Interviewer: The target is anaerobic ribonucleoside-triphosphate reductase-activating protein from Bacteroidales, with this sequence: MNDNVNILRIIRGTTVDGPGFRTSIYFAGCRHRCPGCHNPQSWDFNAGKTMGIDEILEVIEEEDYDVTLTGGDPLYNPDFVICLADRIHSLGHNIWLYTGFTWEEILNSHALYDAVSHIDVIVDSPFVLSQRDPDLAFRGSSNQRIIDVAQSIKKGGINLWRRE

The starting minibinder is: SAFEEVINLLEEIKEKVNEKLKREAKHFIKHFKVYRKEIEGTGLFEEMVEMFEKILKEGKYLKGLREALKRIRKWRAERFPEDYER

Computed backbone of the complex, before any changes:
């Protein structure tokens, strides 16, 4: 298991990356290179600060919010995501994850699927500038989907997340 | 102060709601404590007092807390625009 990853930033109490107030953790590294990406600095896997799971959990415990994993793309660190997600769930927090991989790509990769199976909700698919819509909640472009992971696995197909 | 009044109103709301909404009320309290300095002087605490007083008077806790969150999201978008570039 890789005990450390590079983290670009942690935003405390954000309201844009999922419902309510969240601790949003921005992973360094992304190979999707979406045209019009809002944060191309996130593409560099060596950017940010090296952090271990315990350091990240200390922030999460302090803030006591549900958690969003985003940034670049956390799924380039699937084993770390699994370990971190299990620790977050043992604290009783819901986990959202933003990824440029599609649900279909995830299903075709054992490593990606294993990591996603530990997450409550994913926002999948790359940002597509021509489909940008600032009125969308929790998405940058209309091609992206907000997927309830447990329900989609149980049902054997994409089951979209619904606000309660 | 308006800050102290907001916190007191949220504590009262927290004691009147189910476990899910109690957790949401606790998250509001945490947010206002963390960002107190950024919020002071902007008028947002005074708006929140009015909104939370209305929630307690009318008893529409879920709707009222969702409206409060929407107002805070607007304030955050103005204060931290780089966080809202999605």
């Amino acid at each position: 298991m890789n005990d450390n990853v590079n983290i670009l930033r942690i935003i405390r109490g954000t309201t844009v990356d999922g419902p309510g107030f969240r601790t949003s953790i921005y992973f360094a590294g992304c190979r999707h290179r979406c045209p019009g990406c809002h944060n191309p600095q996130s593409w560099d896997f060596n950017a940010g600060k090296t952090m271990g799971i315990d350091e990240i959990l200390e922030v999460i415990e302090e803030e006591d919010y549900d958690v969003t994993l985003t940034g670049g793309d956390p799924l380039y660190n699937p084993d770390f995501v699994i370990c971190l997600a299990d620790r977050i769930h043992s604290l009783g927090h819901n986990i959202w994850l933003y990824t440029g991989f599609t649900w279909e790509e995830i299903l075709n990769s054992h490593a990606l699927y294993d990591a996603v199976s530990h997450i409550d909700v994913i926002v999948d698919s790359p940002f597509v500038l021509s489909q940008r819509d600032p009125d969308l909640a929790f998405r940058g472009s209309s091609n992206q989907r907000i997927i309830d992971v447990a329900q989609s696995i149980k049902k054997g197909g994409i089951n979209l997340w619904r606000r309660e | 102060s308006a800050f102290e009044e907001v916190i007191n109103l949220l504590e009262e709301i927290k004691e009147k709601v189910n476990e899910k909404l109690k957790r949401e009320a606790k998250h509001f309290i945490k947010h206002f404590k963390v960002y107190r300095k950024e919020i002071e002087g902007t008028g947002l605490f005074e708006e929140m007092v009015e909104m939370f007083e209305k929630i307690l008077k009318e008893g529409k806790y879920l709707k009222g807390l969702r409206e409060a969150l929407k107002r805070i999201r607007k304030w955050r978008a103005e204060r931290f625009p780089e966080d809202y570039e999605r």

Designer: Every structure and every change in binding described here is a prediction, not a measurement.

Interviewer: What does p.Phe28Ile do, in the binder's second helix?

Designer: The mutant is predicted to bind more weakly than the start. Binder Phe28 rests against target Phe21, and with isoleucine there is no reliable bound arrangement. A shorter, branched side chain probably cannot reproduce the contact between the rings.

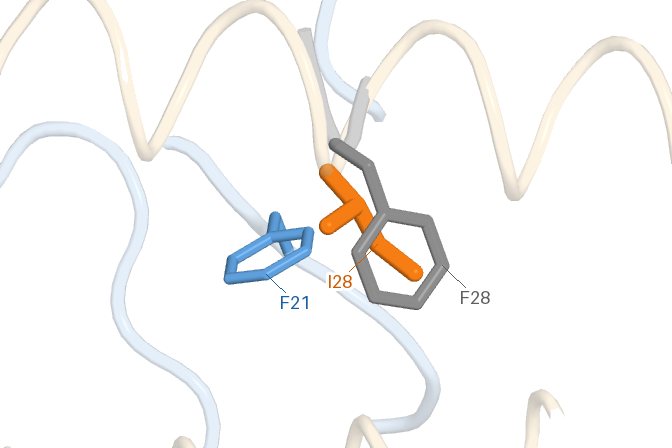
The p.Phe28Ile site with target Phe21, showing the old side chain in gray, the new in orange and the target in blue. The close-ups each come from a single predicted structure, whose polar contacts are dashed; the text goes by what most predictions agree on, which may be fewer bonds.

Interviewer: And p.Phe28His at the same position?

Designer: It is far inferior by the score, so the start remains the running best. Again the binder cannot be placed with confidence. Histidine keeps a ring but is smaller and more polar, which suggests that target Phe21 needs a partner both broad and hydrophobic.

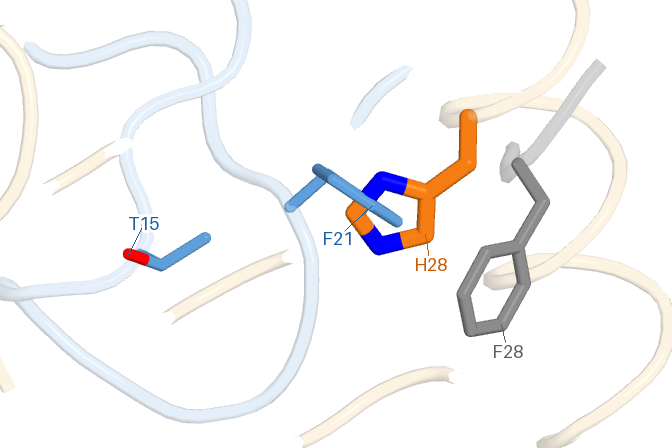
The p.Phe28His mutant laid onto the earlier pose, with target Thr15 and Phe21.

Interviewer: What about p.Asn8Glu, in the first helix?

Designer: Predicted binding is about the same, and the replacement is not kept. Neither side chain makes lasting contact with the target, which may be why the added charge matters little. Elsewhere, binder Tyr35 settles against target Arg12 without evident benefit.

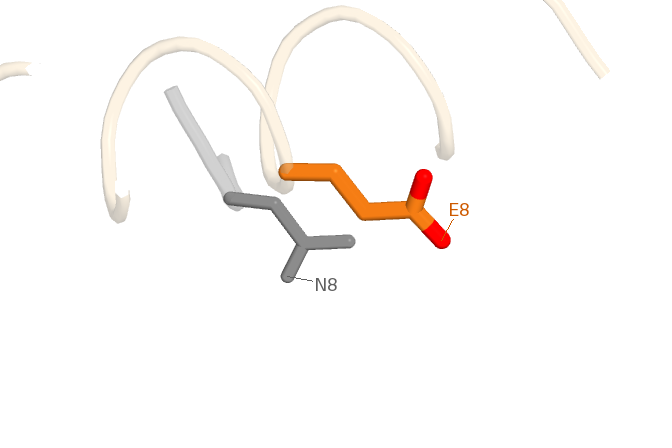
The p.Asn8Glu site, with no target residue near enough to draw.

Interviewer: How does p.Phe28Met + p.Arg86Lys fare?

Designer: The predicted effect is negative, so both are dropped. In the start, binder Phe28 meets target Phe21, while Arg86, ending the binder's tail, forms a salt bridge with target Asp17 and hydrogen bonds with target Tyr26 and Thr70. Methionine lacks the ring and lysine has less hydrogen-bonding capacity, but the mutant's placement is uncertain, and either could be responsible.

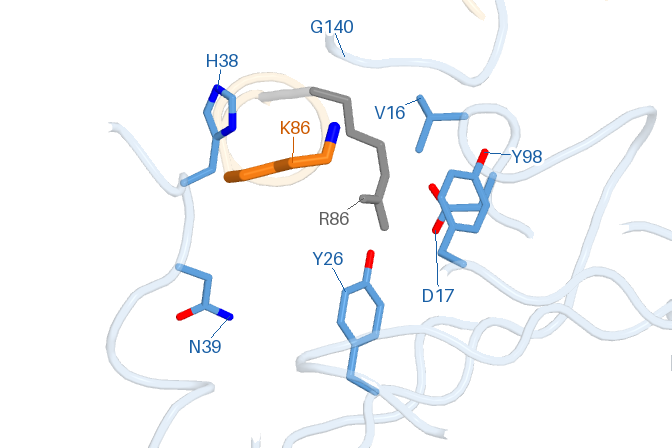
The p.Arg86Lys replacement laid onto the earlier pose, with target residues including Asp17, Tyr26 and Tyr98.

Interviewer: What happens with p.Leu69Glu, in the fourth helix?

Designer: This mutant is predicted to bind much more tightly and becomes the running best. Leucine lies against target Gly20 and Phe21. Glutamate gives up Phe21 but stays against Gly20, hydrogen bonds to its backbone and forms a salt bridge with target Arg163. The site apparently suits a carboxylate that can satisfy both a loop backbone and a positive charge. Meanwhile binder Arg86 gains contact with target Tyr98, and binder Arg66 comes near the similarly charged target Arg163.

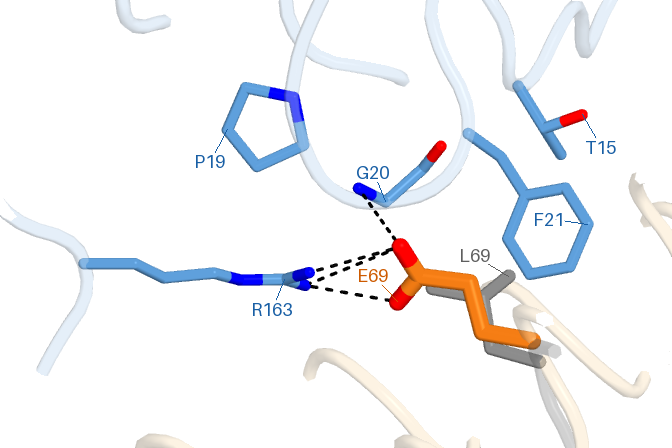
The p.Leu69Glu site with target Thr15, Pro19, Gly20, Phe21 and Arg163.

Interviewer: With Glu69 in place, what does p.Arg76Gln do on the same helix?

Designer: It is far superior by the score and joins Glu69 in the running best. Arginine only grazes the target stretch from Ile11 to Thr15. Glutamine hydrogen bonds to the backbones of target Gly13 and Thr15, and also bonds to and rests against Thr15's side chain. A shorter amide that both donates and accepts hydrogen bonds seems to fit this exposed backbone.

Contacts along the binder's second helix shift too. Its Arg23 gains a salt bridge and backbone hydrogen bond with target Asp64, and its His27 meets target Phe21. Its Lys30 lets go of target Glu62 and Tyr65, and its His31 loses a hydrogen bond to that tyrosine.

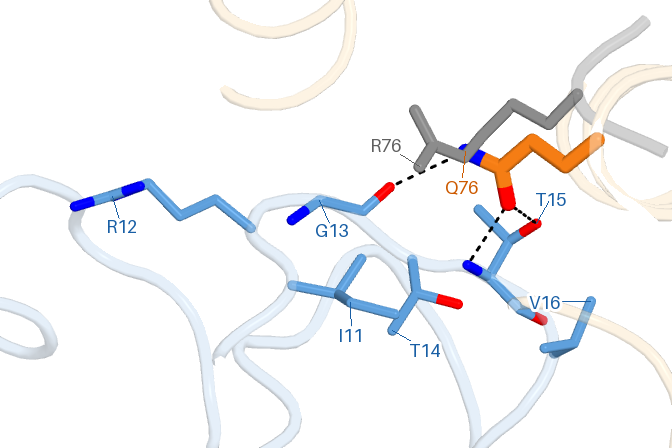
The p.Arg76Gln site beside target residues Ile11 through Val16.

Interviewer: What comes of p.His27Tyr + p.Asp83Ile, in the second helix and the tail?

Designer: The predicted effect is strongly negative, and neither is kept. Like histidine, Tyr27 touches target Phe21, Asp64 and Tyr65. Ile83 still meets target Ile11 but loses the aspartate's salt bridge to target Arg9 and its backbone hydrogen bond to target Tyr26. Binder Arg23 and Glu82 also lose their bonds to target Asp64 and Arg9, respectively, although binder Lys30 gains contacts. The larger ring might displace Arg23, but this pair cannot separate the causes.

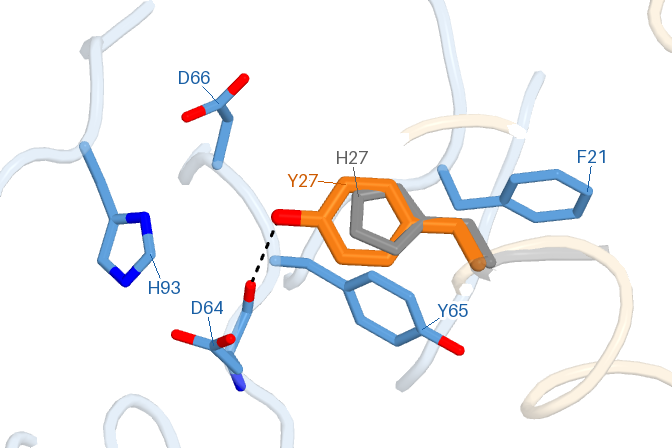
The p.His27Tyr site with target Phe21, Asp64, Tyr65, Asp66 and His93.

Interviewer: And p.Arg73Ile, in the fourth helix?

Designer: The mutant is predicted to bind far more weakly, so arginine stays. Binder Arg73 hydrogen bonds with target Thr15 and lies across Thr15, Val16 and Phe138, despite the nearby positive charge of target Arg163. Isoleucine yields no trustworthy complex, plausibly because it has neither the reach nor the polar tip.

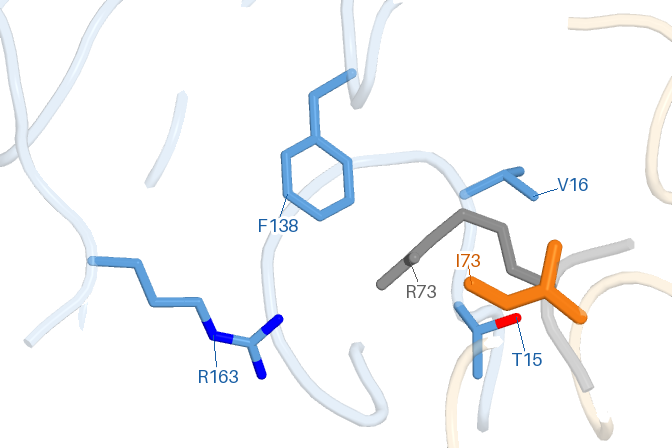
The p.Arg73Ile site with target Thr15, Val16, Phe138 and Arg163.

Interviewer: What does p.Tyr84Gly do in the tail?

Designer: It is roughly level by the score and is not carried forward. Tyrosine covers target Ile11, Thr14 and Val16, whereas glycine hardly reaches the surface. Binder Glu82 and Asp83 also lose contacts, while binder Arg86 gains a hydrogen bond between its backbone and that of target Gly140. The contacts do not explain why so much loss costs so little.

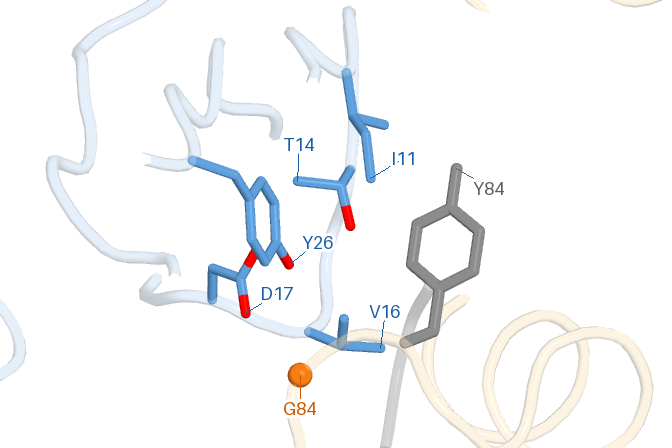
The p.Tyr84Gly site with target Ile11, Thr14, Val16, Asp17 and Tyr26.

Interviewer: How about p.Val34Asp + p.Ala77Leu, in the second and fourth helices?

Designer: The predicted effect is positive, and both enter the running best. Neither original residue touches the target consistently. Leu77 now reaches target Val16, while Asp34 sits near target Glu63, a pairing of like charges. Binder Lys30 trades packing for a salt bridge with that glutamate, and binder His27 gains a hydrogen bond to target Asp64, among other shifts. Added hydrophobic contact could outweigh the repulsion, but neither replacement is seen alone, so the credit goes to the pair.

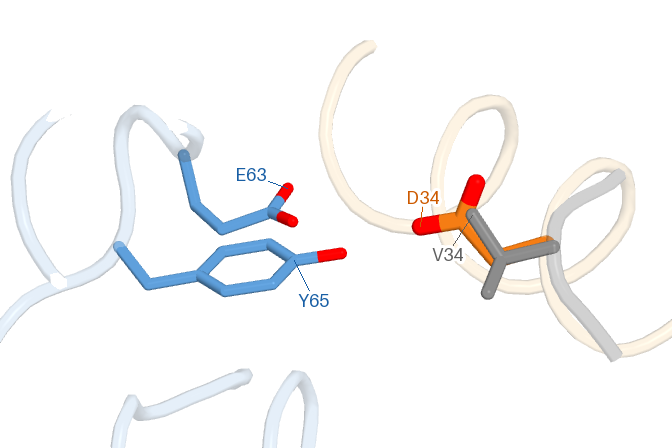
The p.Val34Asp site with target Glu63 and Tyr65.

Interviewer: On that background, what about p.Asp83Leu?

Designer: Predicted binding hardly changes, and aspartate stays. Leucine loses the salt bridge with target Arg9 but keeps a backbone hydrogen bond to it, along with the contact with target Ile11. The charge therefore looks dispensable here. That hints that the earlier pair containing Ile83 suffers from something else, though the side chain and background differ.

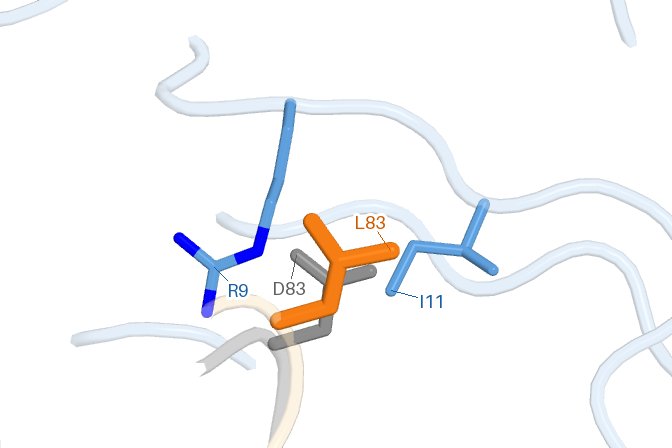
The p.Asp83Leu site with target Arg9 and Ile11.

Interviewer: What follows from p.Arg86Tyr at the tail's end?

Designer: The predicted effect is neutral, leaving the running best as it is. Arginine pairs with target Asp17 and lies against target Tyr98, Arg139 and Gly140. Tyrosine instead meets target Val16 and His38, and binder Arg66 loses its hydrogen bond to target Glu164. The tail seems able to exchange one set of contacts for another.

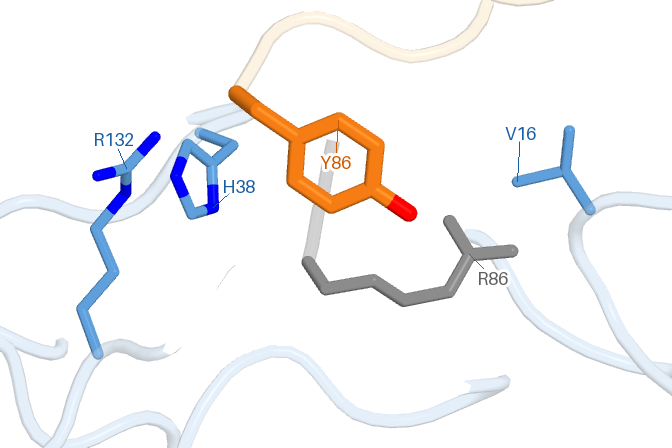
The p.Arg86Tyr site, with the old binder laid onto the new pose, beside target Val16, His38 and Arg132.

Interviewer: And p.His31Tyr, in the second helix?

Designer: It is neither superior nor inferior by the score, so histidine remains. Both rings sit against target Gly13 and Phe21. Tyr31 adds a backbone hydrogen bond to target Tyr65, while binder His27 loses a bond to target Asp64, perhaps an even trade.

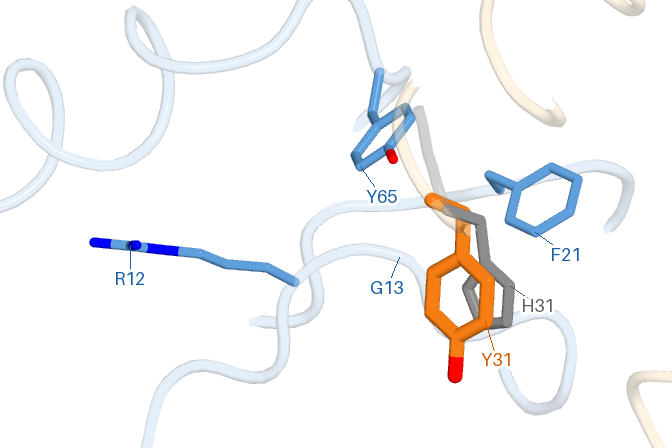
The p.His31Tyr site with target Arg12, Gly13, Phe21 and Tyr65.

Interviewer: What does the neighboring p.Lys30Ile do?

Designer: This mutant is predicted to bind about as tightly and is not adopted. Lysine's salt bridge with target Glu63 gives way to isoleucine nestling against target Glu63 and Tyr65. Binder His27 again loses a hydrogen bond to target Asp64. Nonpolar contact may make up for the polar losses.

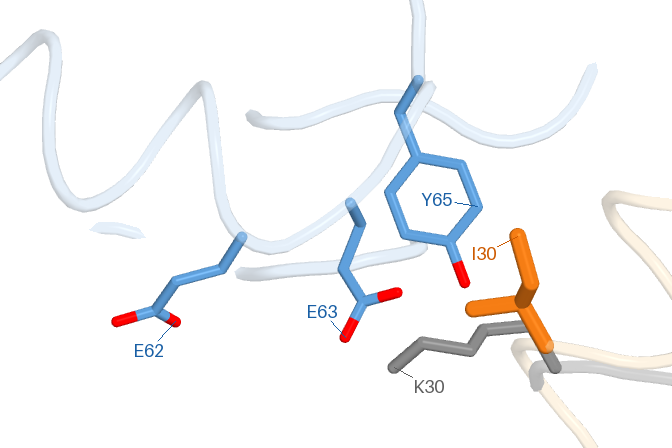
The p.Lys30Ile site with target Glu62, Glu63 and Tyr65.

Interviewer: How does p.Arg66Ala + p.Glu82Trp compare?

Designer: It is inferior by the score, and both are set aside. Arg66, in the binder's fourth helix, lies along target Arg163 and hydrogen bonds to the backbone of target Glu164, while alanine does neither. In the tail, Glu82 only brushes target Arg9, and tryptophan merely skims target Arg9, His38 and Asn39. Losing the arginine's contacts may cost more than relieving its charge repulsion saves, but the tryptophan could also contribute.

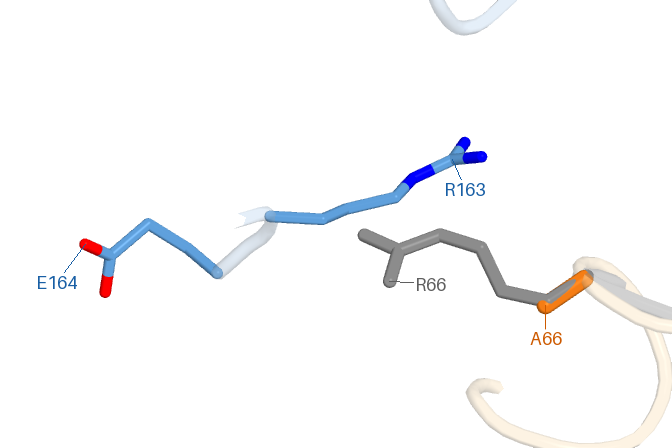
The p.Arg66Ala site with target Arg163 and Glu164.

Interviewer: What about p.Lys20Thr, in the second helix?

Designer: There is no appreciable predicted effect, so lysine stays. Its salt bridge with target Glu164 disappears, and threonine finds no stable partner. A charge pair at the very end of the target chain may be too mobile or exposed to contribute much.

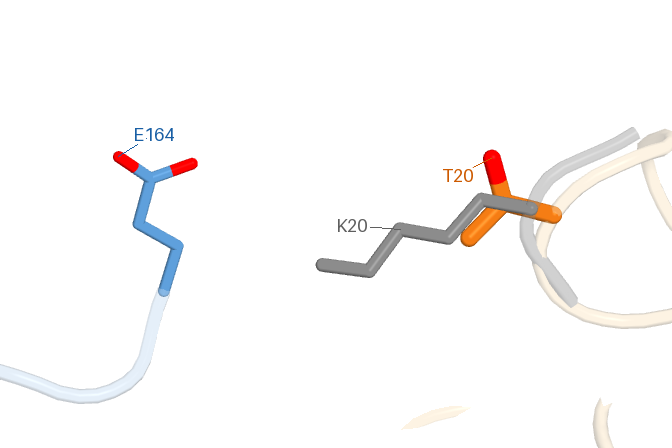
The p.Lys20Thr site with target Glu164.

Interviewer: Which design ranks highest overall?

Designer: The one carrying p.Val34Asp + p.Leu69Glu + p.Arg76Gln + p.Ala77Leu. It is predicted to bind far more tightly than the start, and its interface is confidently modelled.

Its sequence is: SAFEEVINLLEEIKEKVNEKLKREAKHFIKHFKDYRKEIEGTGLFEEMVEMFEKILKEGKYLKGLREAEKRIRKWQLERFPEDYER

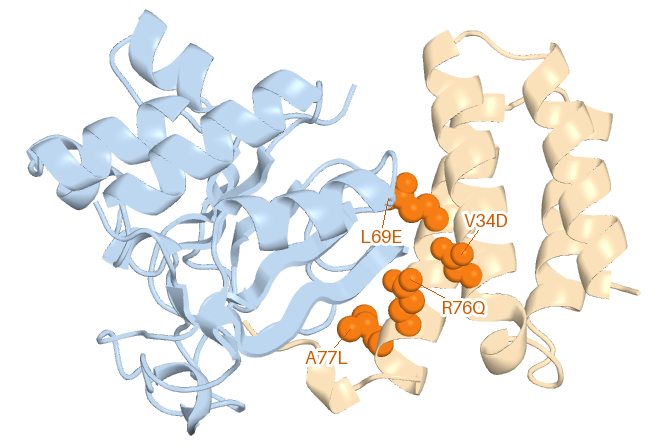
The whole final complex, with the target pale blue, the binder pale orange and the side chains that differ from the start as orange spheres.

Interviewer: So what does this target want from a binder?

Designer: The predictions favor a fourth helix whose polar side chains engage the target's backbone. That means glutamate at binder position 69 for target Gly20 and the charge of Arg163, glutamine at 76 for target Gly13 and Thr15, and arginine at 73 reaching across target Thr15, Val16 and Phe138. On the second helix, they favor phenylalanine at 28 against target Phe21. Binder Asp34 and Leu77 are supported only as a pair.

The predictions argue against isoleucine or histidine at 28 and isoleucine at 73. They also disfavor the paired replacements at 28 and 86, 27 and 83, and 66 and 82, without isolating a cause. Binder positions 8, 20, 30, 31, 83, 84 and 86 each tolerate the single replacement tried, even where a salt bridge is lost, so the contacts to preserve first are those of Phe28, Glu69, Arg73 and Gln76.